# Nanobody mutations against a DUF86 domain-containing protein

The target is a DUF86 domain-containing protein from Gammaproteobacteria. The binding site lies mostly on helices from near the two ends of its chain, together with loop residues that include the C-terminal tail. Every structure and binding outcome here comes from computation rather than experiment.

Target sequence: MNYQAYSTALLEQVNLHSRQLDMLGNKSSPLNQVEKTAIERSLQIIVEAAIGCSKQLARKLNLIDRTDAYQNIEQAASECGVDQDWLPQLKGAVGMRNAIVHDYLNLNWQLIEDVLKTHKYRIVARFVRLVCTKLVEPKIETWE

Starting nanobody (VHH): EVQLVESGGGLVQAGGSLRLSCVASGIDHDILLMAWYRQPPGNERDWVATIGLNGTKYADSVKGRFTVSRDNAKNTLYLQMNSLEPEDTATYYCWDELLRIWGQGTLVTVSS

Co-folded model of the target and the binder:
């Protein structure tokens, strides 16, 4: 796997969708259905990026690929030295993505609005950057 | 969109010191894996130093004289340059390894 090309492309997508969420979260007018669908898709993409890069890190480090999306994130967080305070938010992000993908008829849009108001997607984007850094940087023995 | 802007270059006497800054602007950009390069007049761009999660690394020509550091609260990468020599004269660029973007550069001139 070319981890540099993968990470650059993944971060371009995460950054694009984070900016879209910033714009839509700052709107003064009510959100219409097209905008709500765009928000749901952007949130899904950012969380799926976190799941995907966590699986790639497990592969790079010859770790067990977990079958559970959050378990892969938790393993990657441990490898990157992520603050334990992030873990509940990352777990909540996976839960939200699961609701968007699997339970769209019962999706609680009040929860999505809370994610926008509190900018919870930003910590997921920061997590993706940390994992991608670990994918790309040289091995520890090359540092001074 | 993330942009990198270098500053702190100028004219300095041999033996002197300068501190270069590279400010990263854009959505919540952390300084995680970044580098300094320099381009002497009429020459190619040469690697100077890298900072990552695991530490720093330096080109042999600058070891002991240059120090790379970061302040993520300010989204700023620094290069402290001490014991400057005329051979350090160059345009200095910061580079984000993950995003593969360059800054615009800042000129450092070291007079003898």
């Amino acid at each position: 796997m070319n981890y540099q090309a993968y990470s650059t492309a993944l971060l371009e997508q995460v950054n694009l969708h984070s900016r879209q969420l910033d714009m839509l979260g700052n709107k003064s007018s009510p959100l219409n259905q097209v905008e709500k669908t765009a928000i749901e898709r952007s949130l899904q993409i950012i969380v799926e990026a976190a799941i995907g890069c966590s699986k790639q890190l497990a592969r790079k480090l010859n770790l067990i690929d977990r079958t559970d999306a959050y378990q892969n994130i938790e393993q990657a967080a441990s490898e990157c030295g992520v603050d334990q305070d992030w873990l509940p938010q990352l777990k909540g992000a996976v839960g939200m993505r699961n609701a968007i993908v699997h339970d769209y008829l019962n999706l609680n849009w009040q929860l999505i609005e809370d994610v926008l108001k509190t900018h919870k997607y930003r910590i997921v984007a920061r997590f993706v950057r940390l994992v991608c850094t670990k994918l790309v940087e040289p091995k520890i023995e090359t540092w001074e | 969109e993330v942009q990198l802007v270098e500053s702190g270059g100028g004219l300095v006497q041999a033996g002197g010191s300068l501190r270069l800054s590279c400010v990263a602007s854009g959505i919540d950009h952390d300084i995680l894996l970044m580098a300094w390069y320099r381009q002497p007049p009429g020459n190619e761009r040469d690697w100077v130093a890298t900072i990552g999660l695991n530490g720093t690394k330096y080109a042999d020509s600058v070891k002991g004289r240059f120090t790379v550091s970061r302040d993520n609260a300010k989204n700023t990468l620094y290069l402290q340059m001490n014991s400057l020599e005329p051979e350090d004269t160059a345009t200095y660029y910061c580079w984000d390894e993950l995003l593969r973007i360059w800054g615009q550069g800042t000129l450092v001139t070291v007079s003898s």

Numbering is sequential along each chain and follows no antibody scheme. Each step mutates the nanobody and is compared with the parent sequence, meaning the best design up to that point.

## Step 1: L32Y and E97I

Binder Leu32, in CDR1, rests against target Arg129, Leu130 and Thr133, while binder Glu97, in CDR3, has a backbone hydrogen bond to target Gln4. Predicted binding is improved, and both mutations are carried forward.

The new tyrosine keeps the contacts with target Leu130 and Thr133, and the isoleucine keeps the backbone bond. Binder Asp96 gains a salt bridge to target Arg129. That charge pair may contribute, though this step cannot separate the two mutations.

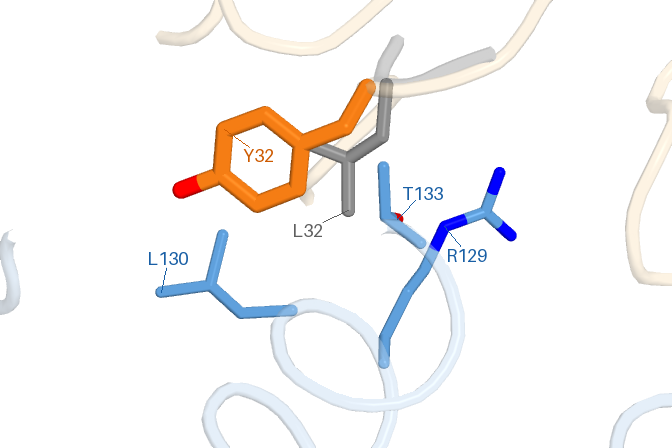
L32Y beside target Arg129, Leu130 and Thr133, with the old side chain gray, the new one orange and target residues blue. Only one of the repeated predictions is pictured each time, with dashes for its possible hydrogen bonds; some don't hold up in repeat predictions, and the text doesn't count them.

## Step 2: H29F and I31L

In the binder's CDR1, His29 has no consistent target contact and Ile31 only grazes target Arg129. The pair improves predicted binding and joins the parent sequence.

Binder Phe29 lies against target Leu11, Asn15, Ala125 and Arg129, while binder Leu31 stays peripheral. The ring plausibly helps by covering a partly nonpolar patch between helices, although neither mutation is tested alone here.

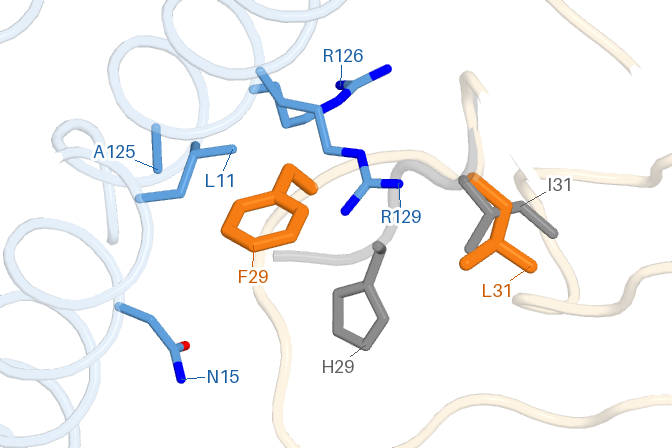
H29F and I31L near target Leu11, Asn15, Ala125 and Arg129, with the old binder overlaid on the new pose.

## Step 3: T56D and L99A

Binder Thr56, in CDR2, brushes target Trp143, and binder Leu99, in CDR3, sits against target Leu11. Predicted binding is greatly reduced, so the parent sequence stays.

The variant cannot be placed reliably on the target, leaving its contacts unknown. Alanine may be too short to cover target Leu11, but the added charge in CDR2 could also be responsible.

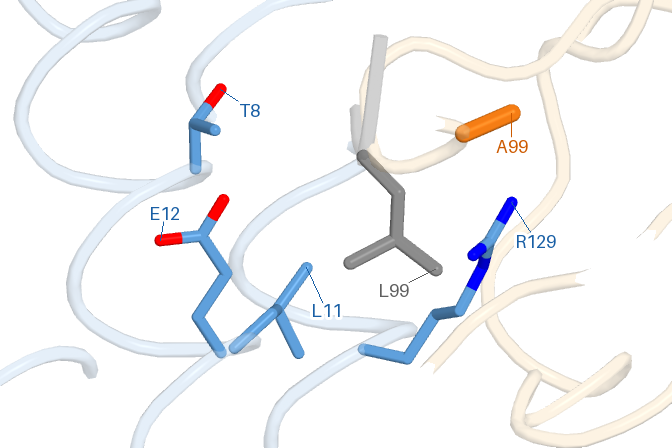
L99A overlaid on the earlier design's pose, near target Thr8, Leu11, Glu12 and Arg129.

## Step 4: D28F and K57N

Binder Asp28, in CDR1, hydrogen-bonds to target Ser18 and forms a salt bridge with target Arg122, close to the like charge of target Asp22. Binder Lys57, in CDR2, leans on target Trp143. Predicted binding is essentially unchanged, and neither mutation is kept.

The phenylalanine spreads over target Asn15, Ser18, Arg19, Asp22 and Arg122, with a backbone bond to the first of these. The new asparagine bonds to the backbone of target Thr142. Broader packing and relief of repulsion may offset the lost salt bridge.

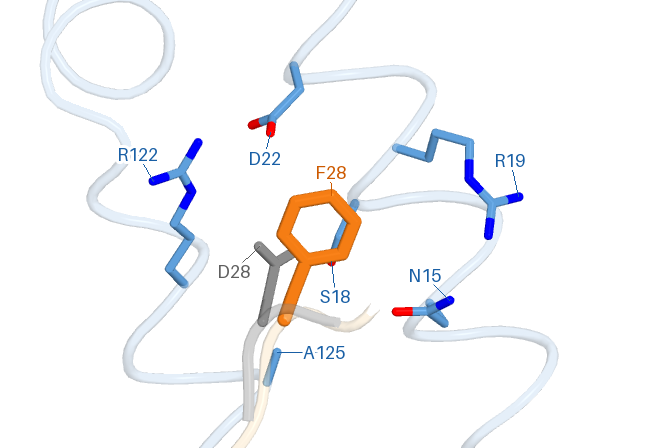
D28F among target Asn15, Ser18, Arg19, Asp22 and Arg122.

## Step 5: F29V

The ring of binder Phe29 touches target Leu11, Asn15, Ala125 and Arg129. With valine in its place, predicted binding is reduced, and phenylalanine is retained.

Valine reaches only target Arg129. Both side chains are hydrophobic, so this position probably also needs enough size to span the patch.

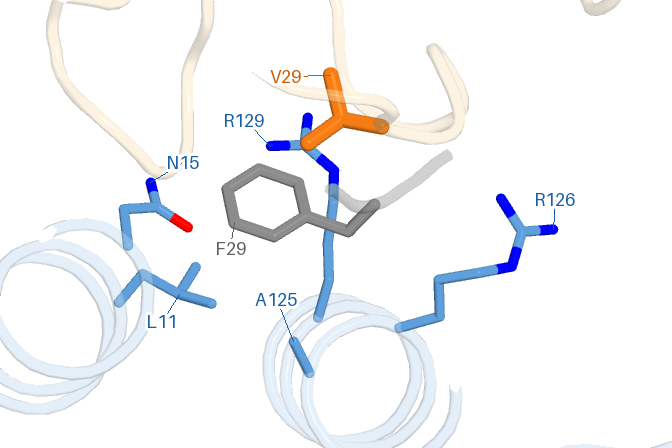
F29V facing target Leu11, Asn15, Ala125 and Arg129.

## Step 6: L98S

Binder Leu98, in CDR3, nestles among target Leu11, Arg129, Cys132, Thr133 and Val136, with a backbone hydrogen bond to target Thr8. Serine sharply reduces predicted binding and is discarded.

The backbone bond survives, but the side-chain packing disappears. A small polar residue likely leaves this largely hydrophobic pocket unfilled, a loss the backbone bond cannot make up.

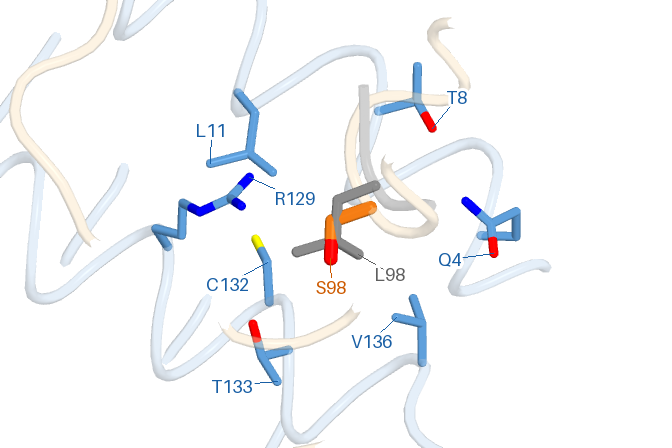
L98S with target Thr8, Leu11, Arg129, Cys132, Thr133 and Val136.

## Step 7: L99R

Binder Leu99 makes a nonpolar contact with target Leu11. Predicted binding is strongly reduced by arginine, so leucine stays.

The new positive charge lies near target Arg129, and the contact with target Leu11 is gone. Binder Asp28 also loses its salt bridge to target Arg122. Lost hydrophobic packing would fit both this result and step 3, with repulsion a probable extra cost here.

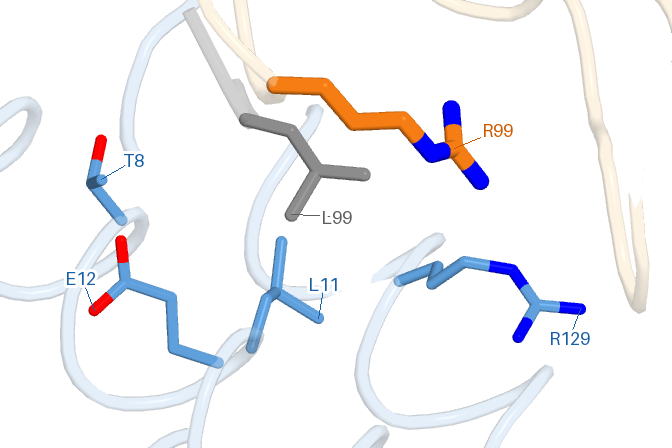
L99R near target Thr8, Leu11, Glu12 and Arg129.

## Step 8: N54K

Binder Asn54, in CDR2, has no stable target contact in the parent sequence. Predicted binding is improved with lysine, which is carried forward.

The lysine only skims target Gly81, so its own contacts do not explain the gain. In CDR1, binder Ile27 now touches target Asn15, and binder Asp28 adds a backbone bond to target Asn15 and packing against target Ser18. The benefit may come indirectly, from a shift in how the nanobody sits.

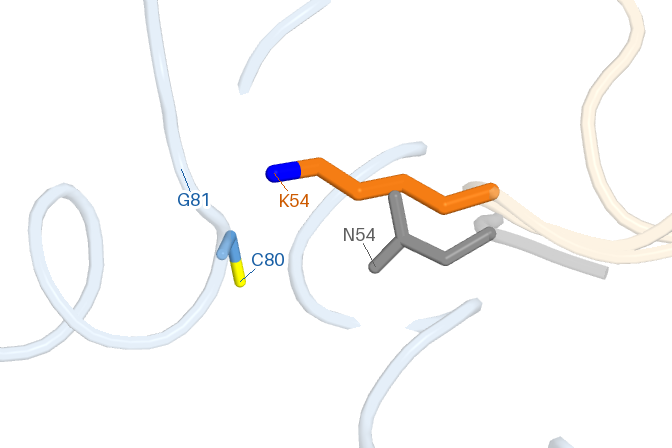
N54K next to target Cys80 and Gly81.

## Step 9: F29Y and L99F

Binder Phe29 contacts target Leu11, Asn15, Ala125, Arg126 and Arg129, and binder Leu99 also meets target Leu11. Together the mutations greatly reduce predicted binding, and both are dropped.

The tyrosine holds only target Arg129, while the new phenylalanine still reaches target Leu11. CDR1 loses backbone bonds to target Asn15. The added hydroxyl may fit poorly between the helices, though extra bulk in CDR3 could also displace the binder.

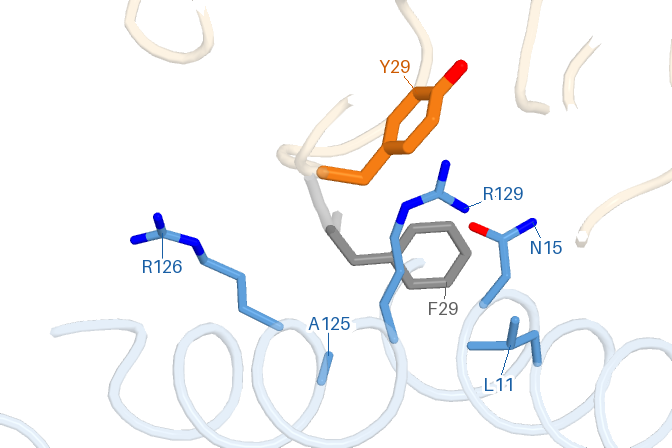
F29Y beside target Leu11, Asn15, Ala125, Arg126 and Arg129.

## Step 10: D96T

Binder Asp96, in CDR3, forms a salt bridge with target Arg129. Predicted binding is reduced by a wide margin, leaving the parent sequence as it is.

No dependable bound arrangement emerges for this variant. Neutral threonine cannot supply a salt bridge, which suggests that balancing the arginine's charge matters, perhaps because nonpolar binder residues crowd around it.

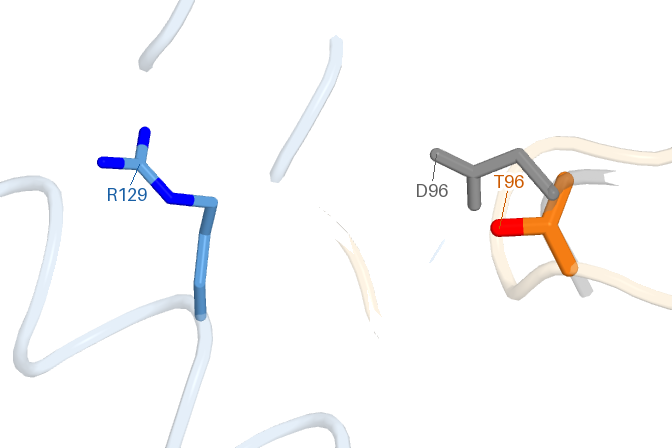
D96T and target Arg129.

## Step 11: D28E and T56E

Binder Asp28 now has salt bridges to target Arg19 and Arg122 and hydrogen bonds to target Asn15 and Ser18. Binder Thr56 pairs backbone to backbone with target Glu144. Predicted binding is sharply reduced, and neither mutation is adopted.

Binder Glu28 retains only the bridge to target Arg122. Binder Glu56 loses the backbone pairing and just brushes target Ile140 and Trp143. Disruption at either site could account for the result.

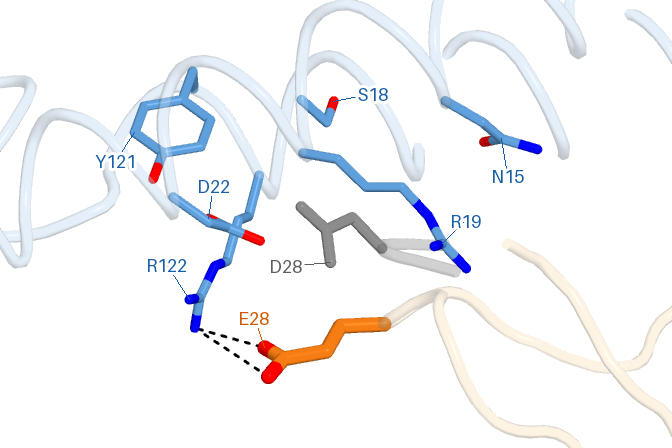
D28E among target Asn15, Ser18, Arg19, Asp22 and Arg122.

## Step 12: I97E

Binder Ile97, which has a backbone hydrogen bond to target Gln4, returns to the starting glutamate. The reversal reduces predicted binding, so isoleucine remains.

The backbone bond persists, but CDR1 loses contacts with target Asn15 and Arg19. This isolates a preference for isoleucine over glutamate in the current background. Local contacts do not explain it, and an effect on loop shape or binder orientation is one possibility.

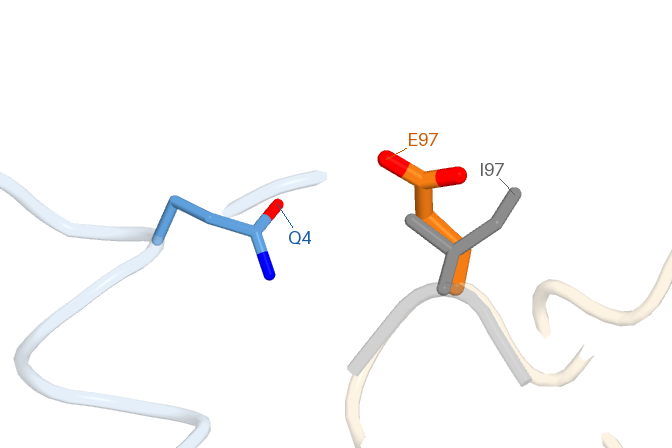
I97E beside target Gln4.

## Step 13: D28P and Y58N

Binder Asp28 engages target Asn15, Ser18, Arg19 and Arg122, while binder Tyr58, in CDR2, lightly touches target Glu144. Predicted binding is reduced, and the parent sequence stands.

Proline only grazes target Arg122 and Arg126, and the asparagine finds no lasting partner. Binder Thr56 and Lys63 lose their bonds to target Glu144. Proline has neither a backbone NH nor a polar side chain, which may explain the CDR1 losses, but those at the tail could matter too.

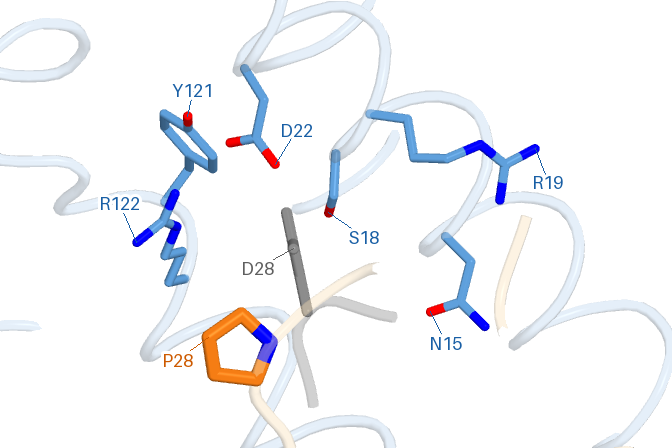
D28P facing target Asn15, Ser18, Arg19, Asp22 and Arg122.

## Step 14: D96Y and R100Q

In CDR3, binder Asp96 pairs with target Arg129, and binder Arg100 makes marginal contact with target Gln4 and Thr8. The variant shows greatly reduced predicted binding and is set aside.

Tyrosine scarcely meets target Arg129, while glutamine settles against target Gln4. CDR1 loses hydrogen bonds to target Asn15 and Ser18. In light of step 10, the missing salt bridge is the likelier cause, though R100Q is not tested alone.

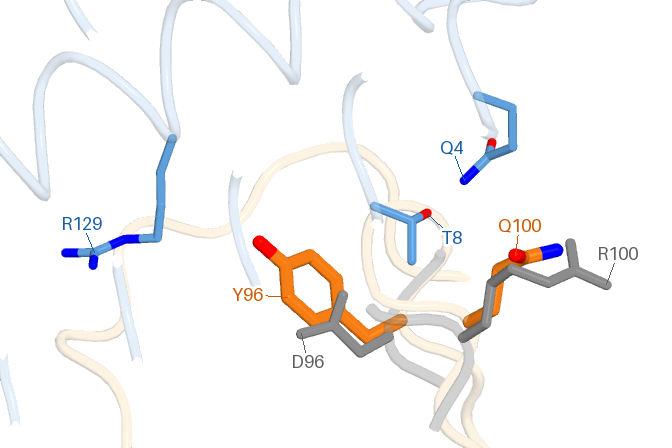
D96Y and R100Q with target Gln4, Thr8 and Arg129.

## Step 15: L33W and G55V

Binder Leu33, in CDR1, lies on target Thr133, Val136 and Glu137, and binder Gly55, in CDR2, just reaches target Trp143. Predicted binding is strongly reduced, so neither mutation is kept.

The new tryptophan extends the leucine's contacts to target Pro138 and Trp143, and valine also presses on the latter. However, binder Thr56 and Lys63 lose their backbone bond and salt bridge to target Glu144. The added bulk may push the tail out of position, costing more than the extra packing returns.

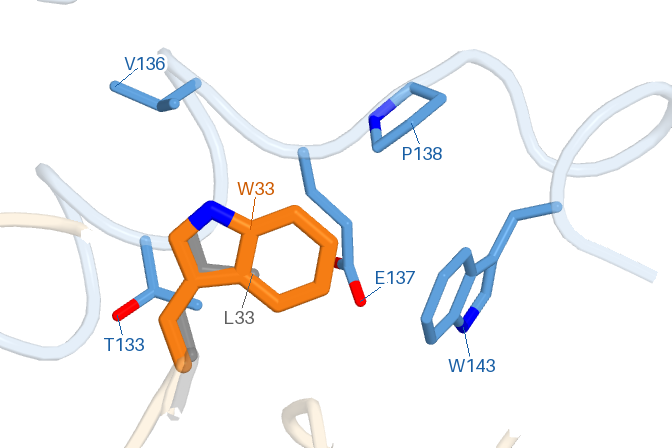
L33W against target Thr133, Val136, Glu137, Pro138 and Trp143.

## Step 16: D28E

Binder Asp28, with its links to target Asn15, Ser18, Arg19 and Arg122, is lengthened by one methylene group. Predicted binding is reduced, and aspartate is retained.

Glutamate makes only a glancing contact with target Arg126. The charge is the same, so fit against the helix appears to matter more, consistent with phenylalanine keeping these neighbours in step 4. The larger loss in step 11 suggests that T56E adds a cost there.

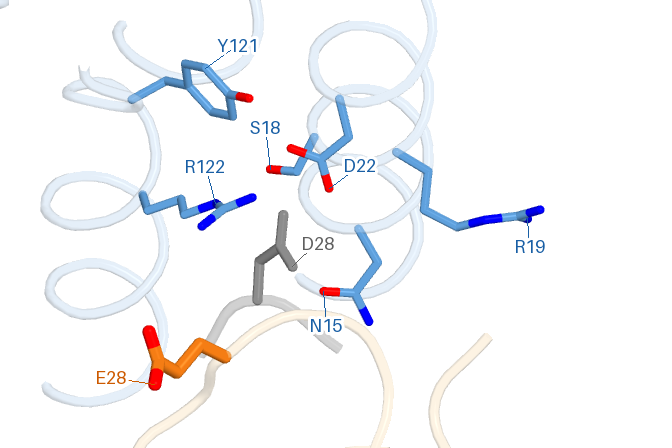
D28E near target Asn15, Ser18, Arg19, Tyr121 and Arg122.

## Step 17: Y32P and R100K

Binder Tyr32 has a backbone hydrogen bond to target Arg129 and rests on target Leu130 and Thr133. Binder Arg100 skims target Gln4 and Thr8. With both mutations, predicted binding is greatly reduced, and the parent sequence is kept.

Proline touches target Arg129, Leu130 and Thr133 but lacks the backbone bond, and lysine lies against target Gln4. Binder Gly26 and Asp28 lose their backbone bonds to target Asn15. Proline may distort CDR1, although its effect cannot be separated from that of R100K.

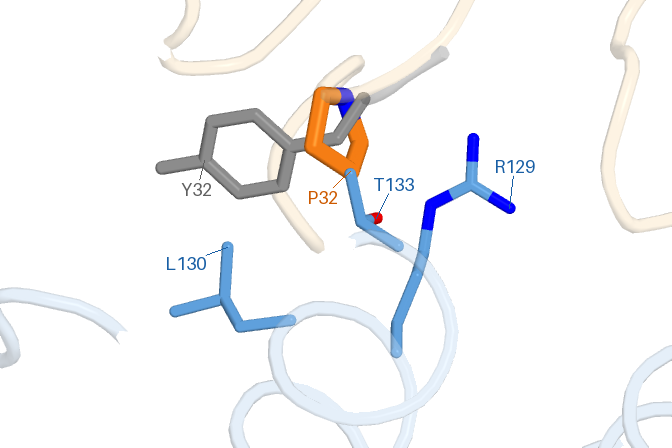
Y32P beside target Arg129, Leu130 and Thr133.

## The final design: H29F, I31L, L32Y, N54K and E97I

The best design overall is the one from step 8, which also carries the mutations of steps 1 and 2. Its predicted binding is greatly improved over the start, and its interface is modelled with confidence.

Final sequence: EVQLVESGGGLVQAGGSLRLSCVASGIDFDLYLMAWYRQPPGNERDWVATIGLKGTKYADSVKGRFTVSRDNAKNTLYLQMNSLEPEDTATYYCWDILLRIWGQGTLVTVSS

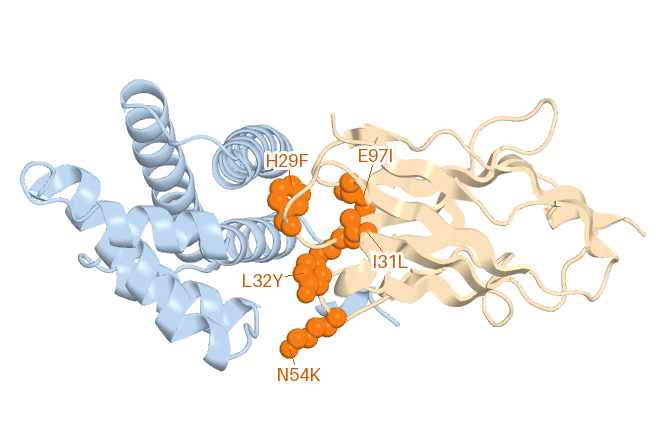
The whole final complex, with the target pale blue, the binder pale orange and side chains that differ from the start as orange spheres.

## What this target wants from a binder

The predictions favor hydrophobic packing around target Leu11 and Arg129. Binder Phe29 spans the patch between helices, binder Leu98 fills the pocket by target Cys132 and Val136, and binder Leu99 covers target Leu11. Alongside them, binder Asp96 supplies a negative partner for target Arg129. Single mutations support all four choices.

Around this core, the favored design pairs binder Asp28 with target Arg19 and Arg122, and binder Asp30 with target Arg126. Binder Tyr32 and Leu33 cover the surface near target Thr133. The target's tail is held at Trp143 by binder Thr50 and Lys57, and at Glu144 by binder Thr56 and framework Lys63. Binder Ile97 is preferred to glutamate and binder Lys54 to asparagine, probably for indirect reasons.

In the binder, the predictions argue against a small side chain at position 29, a small polar one at 98, a positive charge at 99, loss of the acid at 96 and a longer acid at 28. Paired mutations suggest, less firmly, avoiding proline in CDR1, an acid at 56 and extra bulk at 29, 33, 55 or 99.